Designing a minibinder against a helix-turn-helix protein

The target is a helix-turn-helix domain-containing protein, possibly one domain of it, with this sequence: MDAPEPSLTRHAALEPLLSVTELADYLGVPVQTVYDWRVHGKGPRAYRFGRRIKFAVSDVAAWLEARRDPPPSPPPGPVVPRRG

The starting binder has 94 residues: PKELVERIAKEVLADRLADARRKGRPFDSEQADKFAEQLERRLRKLEPSAEVLLGENPKIGDYGGLIYFGRNAYVAVIKEKDGNVTFEFWEIPQ

Computed backbone of the complex, before any changes:
């Protein structure tokens, strides 16, 4: 039984919270996309404060890290033609 | 149900705008809270699980929300600038 991994970011102080609109602007996506993620169980974890949907910067960062593409594969080396 | 939810949302918005005008104040976060509450209450008469959440950014006058109604989800966005209010509404596909 392993302990959970530490979060990607830990801060002792309160962190900023983003609205849906602020997150959309930060990511460069339409607001509709963030709402779509919310409906379909995708995107960063969110908090509810009363009726408001907010995103912690640390949760956004963790979500972004999980979505990094692997490094590109090196290109194939030059092919030496066979002498035929 | 898109047309029904949109019609109810527009009726609630009209009531909130009339209230803001009576008070001599622009549509703001307080009105957005009341919009969401009243819309949710009306929708729950038809679908008891209905829920209205806010994703707004008041700094730029954007008062948007997510509406769950039955199996469907909708977005309502209310934008306020210089006392003028616009309304956008769309369904999120399943």
């Amino acid at each position: 039984m392993d302990a959970p991994e530490p979060s990607l970011t830990r801060h002792a102080a309160l962190e900023p919270l983003l609205s849906v609109t602020e997150l959309a602007d930060y990511l460069g996506v339409p607001v509709q996309t963030v709402y779509d993620w919310r409906v379909h169980g995708k995107g960063p974890r969110a908090y509810r404060f009363g009726r408001r949907i907010k995103f912690a910067v640390s949760d956004v960062a963790a979500w972004l890290e999980a979505r990094r593409d692997p490094p590109p594969s090196p290109p194939p080396g030059p092919v030496v033609p066979r002498r035929g | 149900p898109k047309e029904l939810v949109e019609r109810i949302a527009k009726e609630v918005l009209a009531d909130r705008l009339a209230d803001a005008r009576r008070k001599g104040r622009p549509f703001d976060s307080e009105q957005a809270d009341k919009f969401a509450e009243q819309l949710e209450r009306r929708l729950r008469k038809l679908e008891p699980s209905a829920e209205v959440l806010l994703g707004e950014n008041p700094k730029i006058g954007d008062y948007g929300g997510l509406i769950y109604f039955g199996r469907n989800a909708y977005v309502a966005v209310i934008k306020e600038k210089d006392g003028n209010v616009t309304f956008e509404f769309w369904e999120i596909p399943q």

The target's site has two parts. A strand region offers I53 and the positively charged R48, R51 and R52. Beside it, a mostly helical surface centres on Y35 and V39, bordered by S19, V20, T21 and R38. The binder meets the first part with strand 1 and helix 2, and the second mainly with its later strands and tail.

All structures and changes in binding here are computed, and none has been checked by experiment. Each step mutates the incumbent, the best design so far, so mutations always name binder residues.

Problem 1. What does L54A, in strand 1, do?

Solution. Predicted affinity falls. Binder L54 pairs its backbone with target R51 and I53 and rests against R51 and R52. Alanine could make the same backbone bonds, yet the variant has no reliable modelled position, suggesting that the larger side chain supports the pairing.

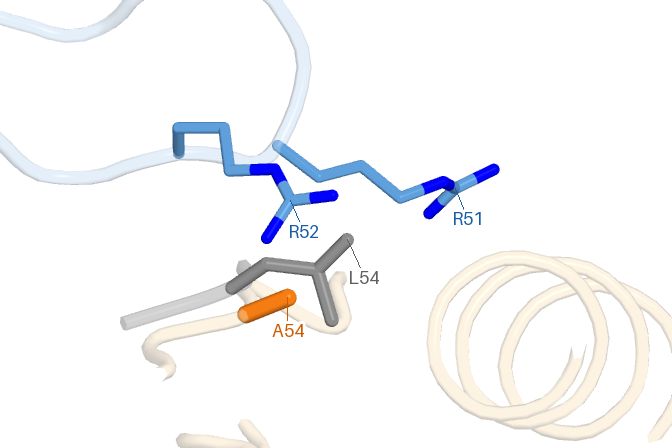
L54A is shown with the old side chain gray, the new one orange, and target R51 and R52 blue. Dashes in these pictures mark polar contacts in a single prediction; the discussion ignores those that don't recur across predictions.

Problem 2. How does L66E, in strand 2, fare?

Solution. Predicted affinity is about the same, and the incumbent stays. Leucine touches target Y35 and V39. Glutamate keeps Y35, gives up V39, reaches I53 and forms a salt bridge with R38, so the new contacts may offset the lost one.

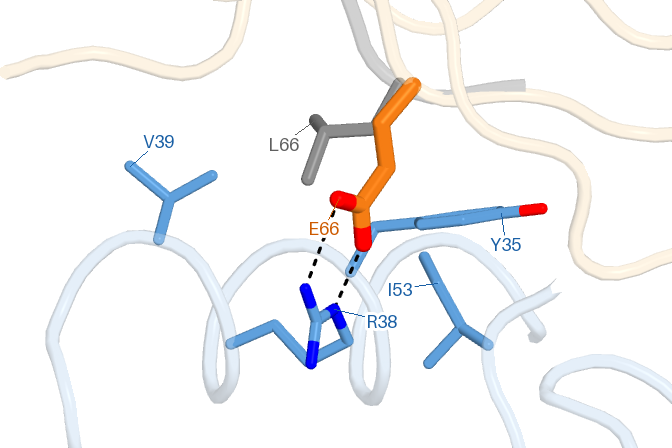
L66E is shown with target Y35, R38, V39 and I53.

Problem 3. What follows from A36D/E51W/V52D/L66F, across helix 2 and strands 1 and 2?

Solution. This is a far poorer predicted binder, with no dependable placement. In the incumbent, binder A36 and V52 contact target R51, binder E51 pairs with target R48, and binder L66 meets target Y35 and V39. This step cannot apportion the loss.

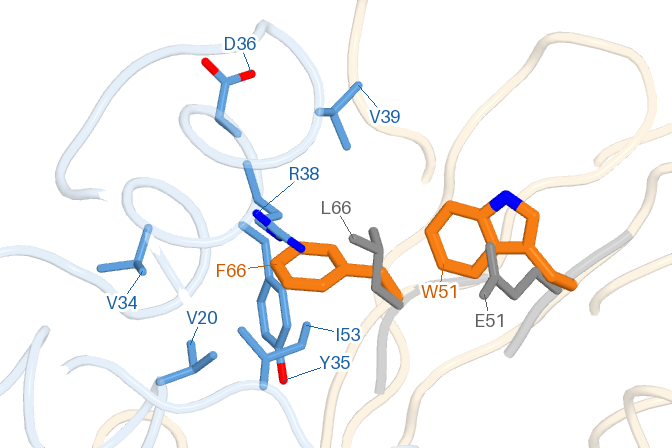
L66F and E51W are laid onto the earlier design's pose, near target Y35, R38, V39 and I53.

Problem 4. What does G55L do in strand 1?

Solution. It is expected to reduce affinity. Glycine only grazes target S19, V20, T21 and Y35. Leucine may be too bulky for this space, though its complex is too uncertain to tell.

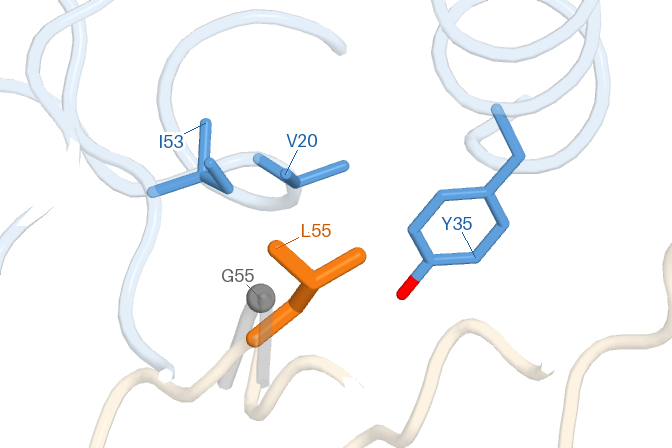
G55L is shown with target V20, Y35 and I53.

Problem 5. How does L66F fare alone?

Solution. Predicted affinity falls sharply, and no convincing complex emerges. The spot beside target Y35 and V39 accepts leucine or glutamate, so the rigid ring probably fits badly. This mutation could by itself account for step 3.

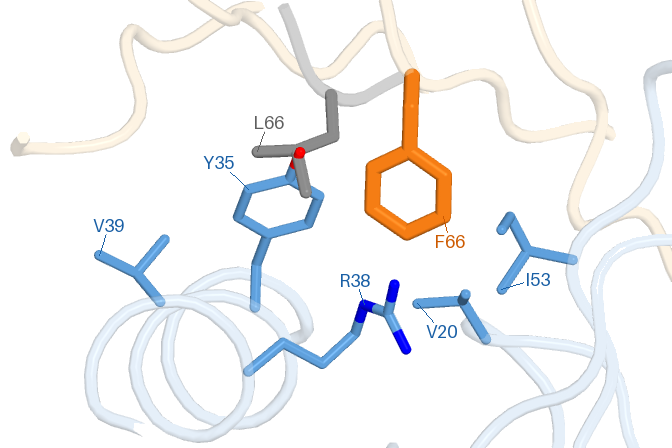
L66F is shown with target V20, Y35, R38, V39 and I53.

Problem 6. What is the effect of L53D, in strand 1?

Solution. It is predicted to destabilize the complex. Leucine lies against target I53, R48 and R51, whereas the aspartate variant cannot be placed reliably. Arginines have greasy stems as well as charged tips, and this position seems to need nonpolar contact more than an opposite charge.

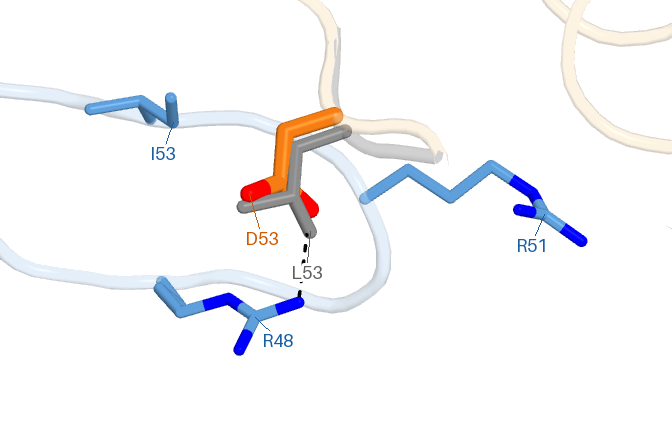
L53D is shown with target R48, R51 and I53.

Problem 7. What happens with Y68A, in strand 2?

Solution. The variant is a much poorer predicted binder. Tyrosine covers target V39, and with alanine the binding geometry becomes uncertain. A methyl group probably cannot replace the ring's hydrophobic surface.

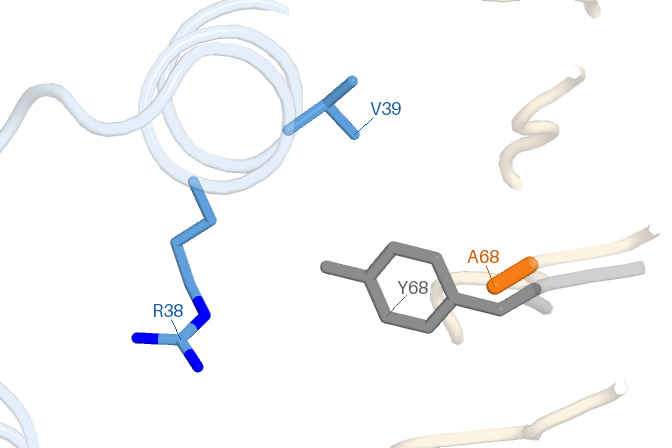
Y68A is shown with target R38 and V39.

Problem 8. How does E51N, in strand 1, compare?

Solution. Predicted affinity hardly moves, so the starting design remains the incumbent. The salt bridge to target R48 dwindles to a faint contact, and binder G65 loses its backbone hydrogen bond to target Y35. Neither interaction appears essential.

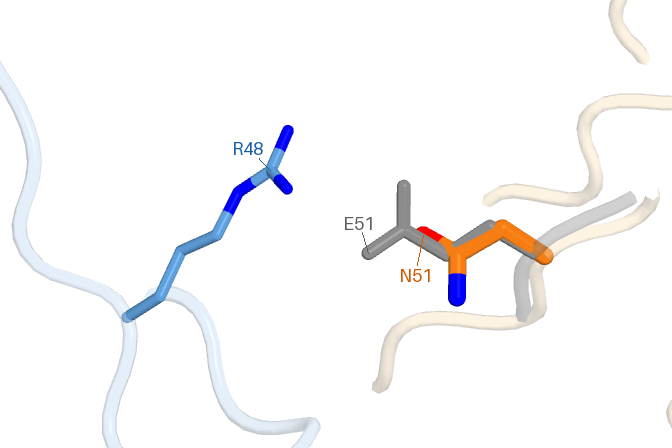
E51N is shown with target R48.

Problem 9. What does E37D do in helix 2?

Solution. Predicted affinity rises, and E37D is carried forward in the new incumbent. Glutamate only brushes target R51, while aspartate forms a salt bridge with it. The charge is unchanged, so the shorter side chain presumably positions it better. The bond from binder G65 to target Y35 is lost here too.

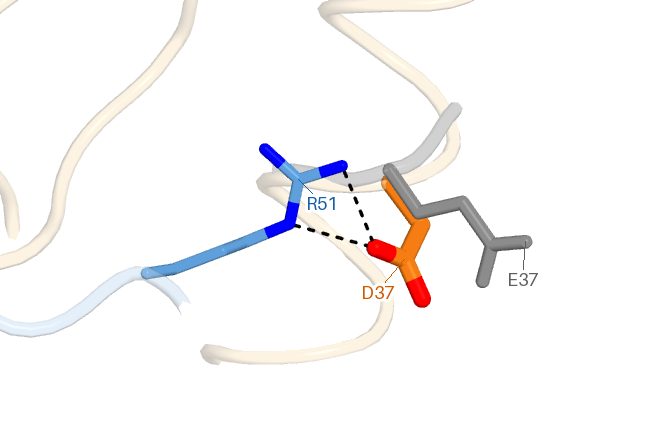
E37D is shown with target R51.

Problem 10. What follows from L53W/E56L/G65V/Y68D, in strands 1 and 2?

Solution. The set is expected to reduce affinity greatly, and its placement is unresolved. It removes the acid with which binder E56 pairs with target R52, enlarges a glycine near target Y35, and replaces binder L53 and Y68. Those last two have already proved sensitive, but no single cause is isolated.

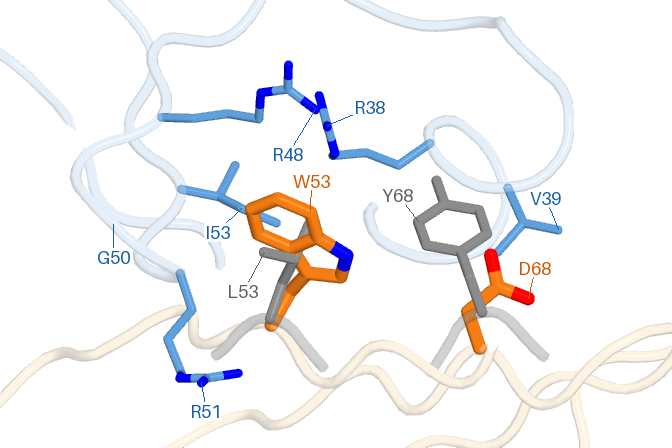
L53W and Y68D are shown with target R38, V39, R48, R51 and I53.

Problem 11. How does G55N, in strand 1, fare?

Solution. Predicted affinity drops steeply. Unlike glycine, asparagine rests against target V20 and hydrogen-bonds to V20 and T21, but binder Y68 loses contact with target V39. The new bonds may come at the price of a poorer fit elsewhere.

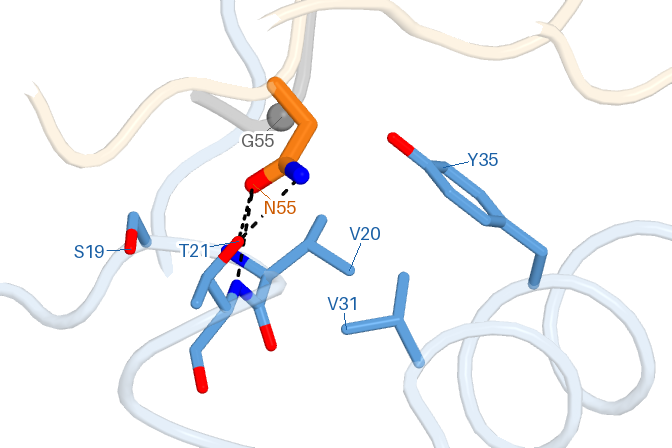
G55N is shown with target S19, V20, T21, V31 and Y35.

Problem 12. What is the effect of A73V, in strand 3?

Solution. It is predicted to destabilize the complex severely. Both side chains touch target V39, but with valine, binder Y68 leaves V39 and binder L66 gains contact with target R38. The branched side chain may crowd the tyrosine in this design.

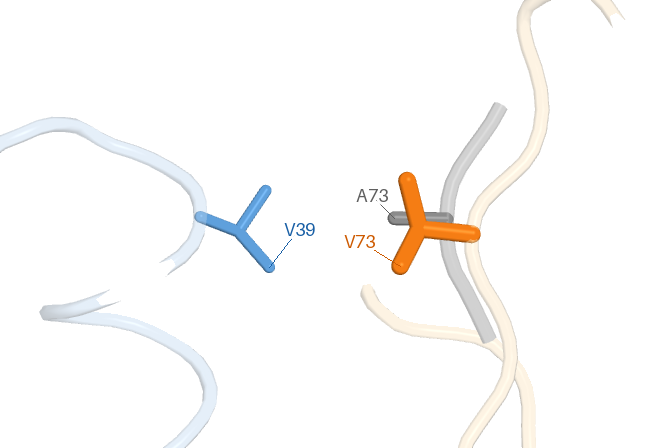
A73V is shown with target V39.

Problem 13. What happens with D62I, in strand 2?

Solution. This is a far poorer predicted binder. Isoleucine touches target T21 as aspartate does, binder N57 also reaches T21, and the backbone of binder G55 gains hydrogen bonds to target T21 and Y35. These contacts do not explain the loss.

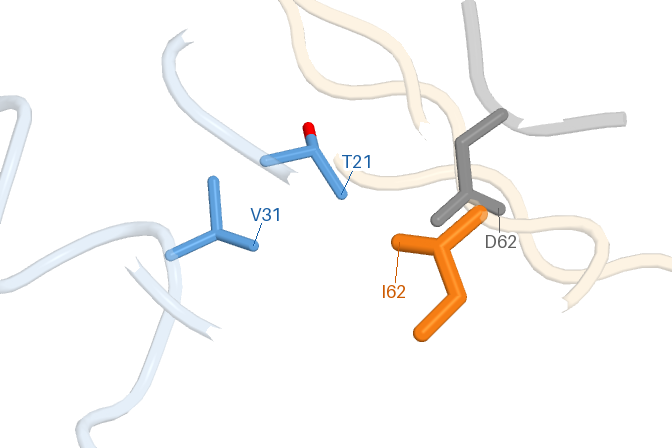
D62I is shown with target T21 and V31.

Problem 14. What does D62T do at the same position?

Solution. Predicted affinity again falls a long way. Threonine scarcely reaches target T21, binder N57 gains contact there, and binder Y68 parts from target V39. Both replacements remove a charge and add a branch near the backbone, and either feature could be responsible.

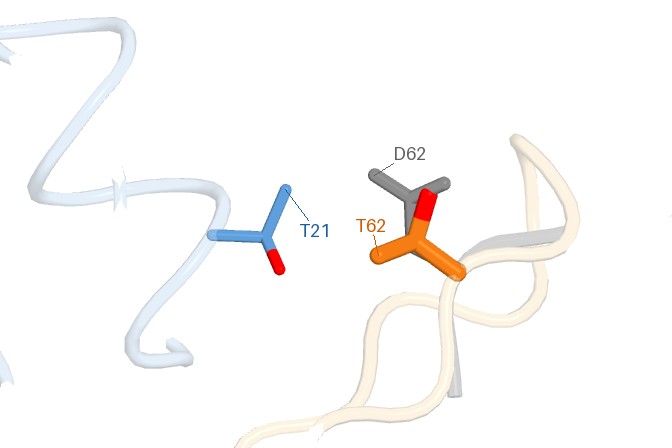
D62T is shown with target T21.

Problem 15. How does G55D, in strand 1, compare?

Solution. It is expected to reduce affinity. Aspartate hydrogen-bonds to target S19, T21, Y35 and the V20 backbone, all of which glycine merely skims. As with asparagine, binder Y68 loses target V39, so added bonds may not repay a disturbed fit.

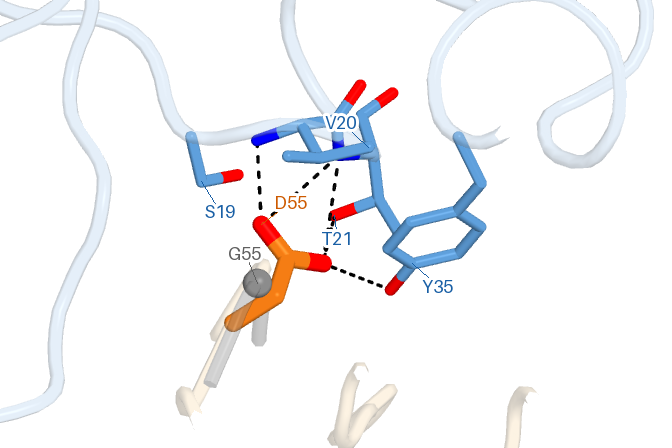
G55D is shown with target S19, V20, T21 and Y35.

Problem 16. What follows from E40A/E51H/L54Y/N57H, in helix 2 and strand 1?

Solution. Predicted affinity falls heavily, with no trustworthy arrangement of the chains. The set removes acids paired with target R51 and R48, and alters binder L54 at the strand pairing and binder N57 beside target E22. The losses may add up, but their shares are unknown.

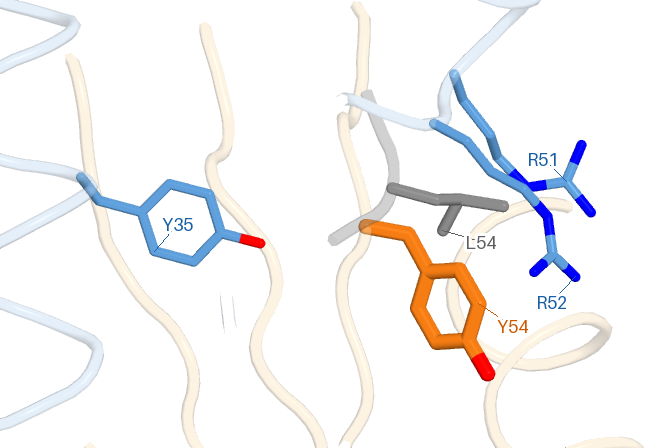
L54Y is shown with target Y35, R51 and R52.

Problem 17. What follows from K23L/G55N/N57D/G64D, across helix 1 and strands 1 and 2?

Solution. This is a better predicted binder and becomes the incumbent, with all four mutations joining E37D. Where the glycines made only glancing contact, binder N55 and D64 both lean on target Y35 and hydrogen-bond to it, and N55 also engages target V20 and T21. Binder position 57 gives up target E22, and position 23 has no lasting contact before or after.

Binder L54 loses its backbone bond to target I53, and binder L66 and I92 lose target V39 and D36 respectively. However, binder Y68 stays on target V39. Since G55N alone sharply lowers predicted affinity, its companions apparently accommodate or outweigh it, though none can be credited individually.

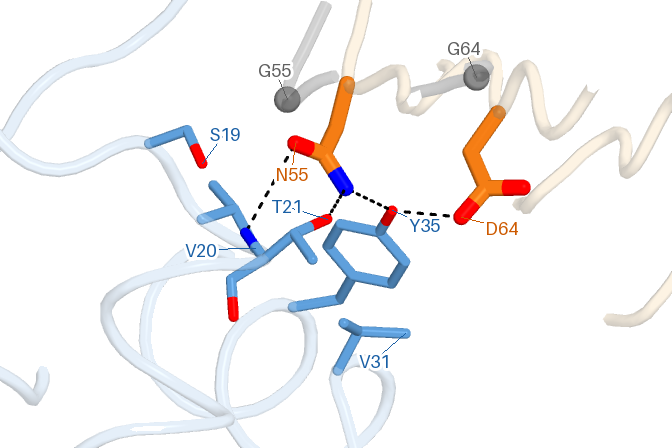
G55N and G64D are shown with target S19, V20, T21, V31 and Y35.

Problem 18. What happens with D33S/A36V/E51S/E56Q, in helix 2 and strand 1?

Solution. The set is predicted to destabilize the complex greatly, leaving its geometry in doubt. Binder D33 and E56 had salt bridges to target R52, binder E51 had one to target R48, and binder A36 touched target R51. Losing the charge at position 51 was tolerated earlier, so suspicion falls more on the other three mutations.

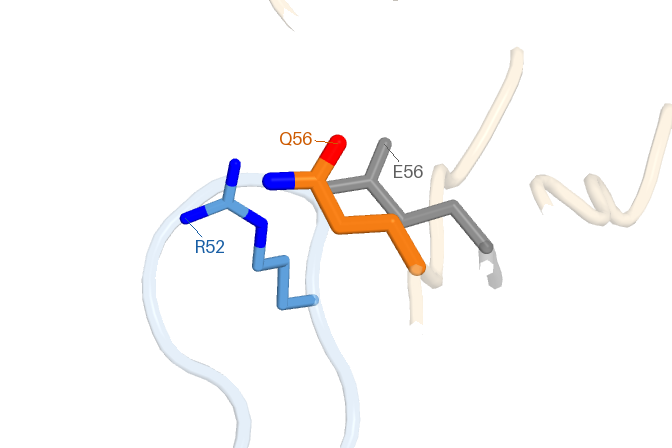
E56Q is shown with target R52.

Problem 19. What does A73V do in the present incumbent?

Solution. Predicted affinity is essentially unchanged, and the mutation is not kept. Valine touches target V39 as alanine does. Binder Y68 again leaves V39 but now hydrogen-bonds to target R38, while binder D57 reaches target T21. These gains may supply compensation that was missing in step 12.

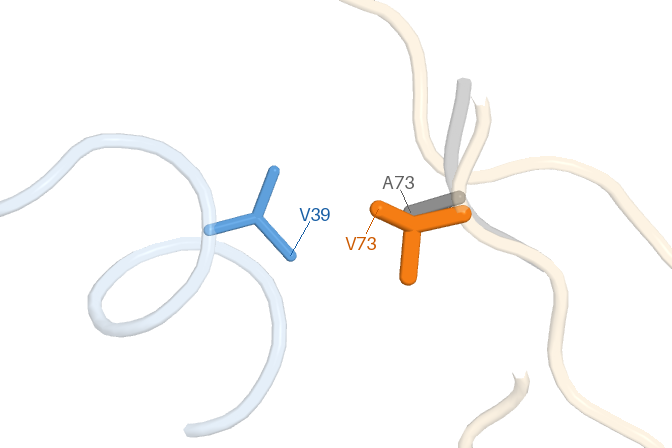
A73V is shown with target V39.

The best design overall comes from step 17 and carries K23L/E37D/G55N/N57D/G64D. It is a far better predicted binder than the start, and its interface is modelled with confidence.

Its sequence is: PKELVERIAKEVLADRLADARRLGRPFDSEQADKFADQLERRLRKLEPSAEVLLNEDPKIGDYDGLIYFGRNAYVAVIKEKDGNVTFEFWEIPQ

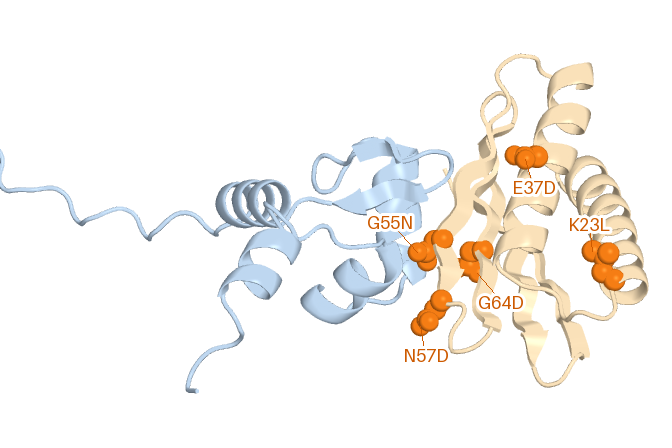
The final complex shows the target in pale blue and the binder in pale orange, with side chains that differ from the start as orange spheres.

At the target's strand region, the predictions favor leucines at binder positions 53 and 54, with the backbone of 52 and 54 bonded to target R51. Acids surround this pairing: binder D37 and E40 face target R51, and binder D33 and E56 face target R52. The salt bridge to target R48 appears dispensable.

At the helical surface, they favor hydrophobic cover for target Y35 and V39, supplied by binder Y68, V75, W90 and I92, with small A73 the safer choice. Polar N55 and D64 in the binder suit the area around target T21 and Y35, but are supported only together with K23L/N57D.

In the binder, the predictions argue against shrinking L54 or Y68, putting aspartate at 53 or phenylalanine at 66, replacing D62 with isoleucine or threonine, mutating G55 alone, or stripping several interface acids at once. Extra hydrogen bonds do not guarantee higher predicted affinity, so each gain should be weighed against the contacts lost elsewhere.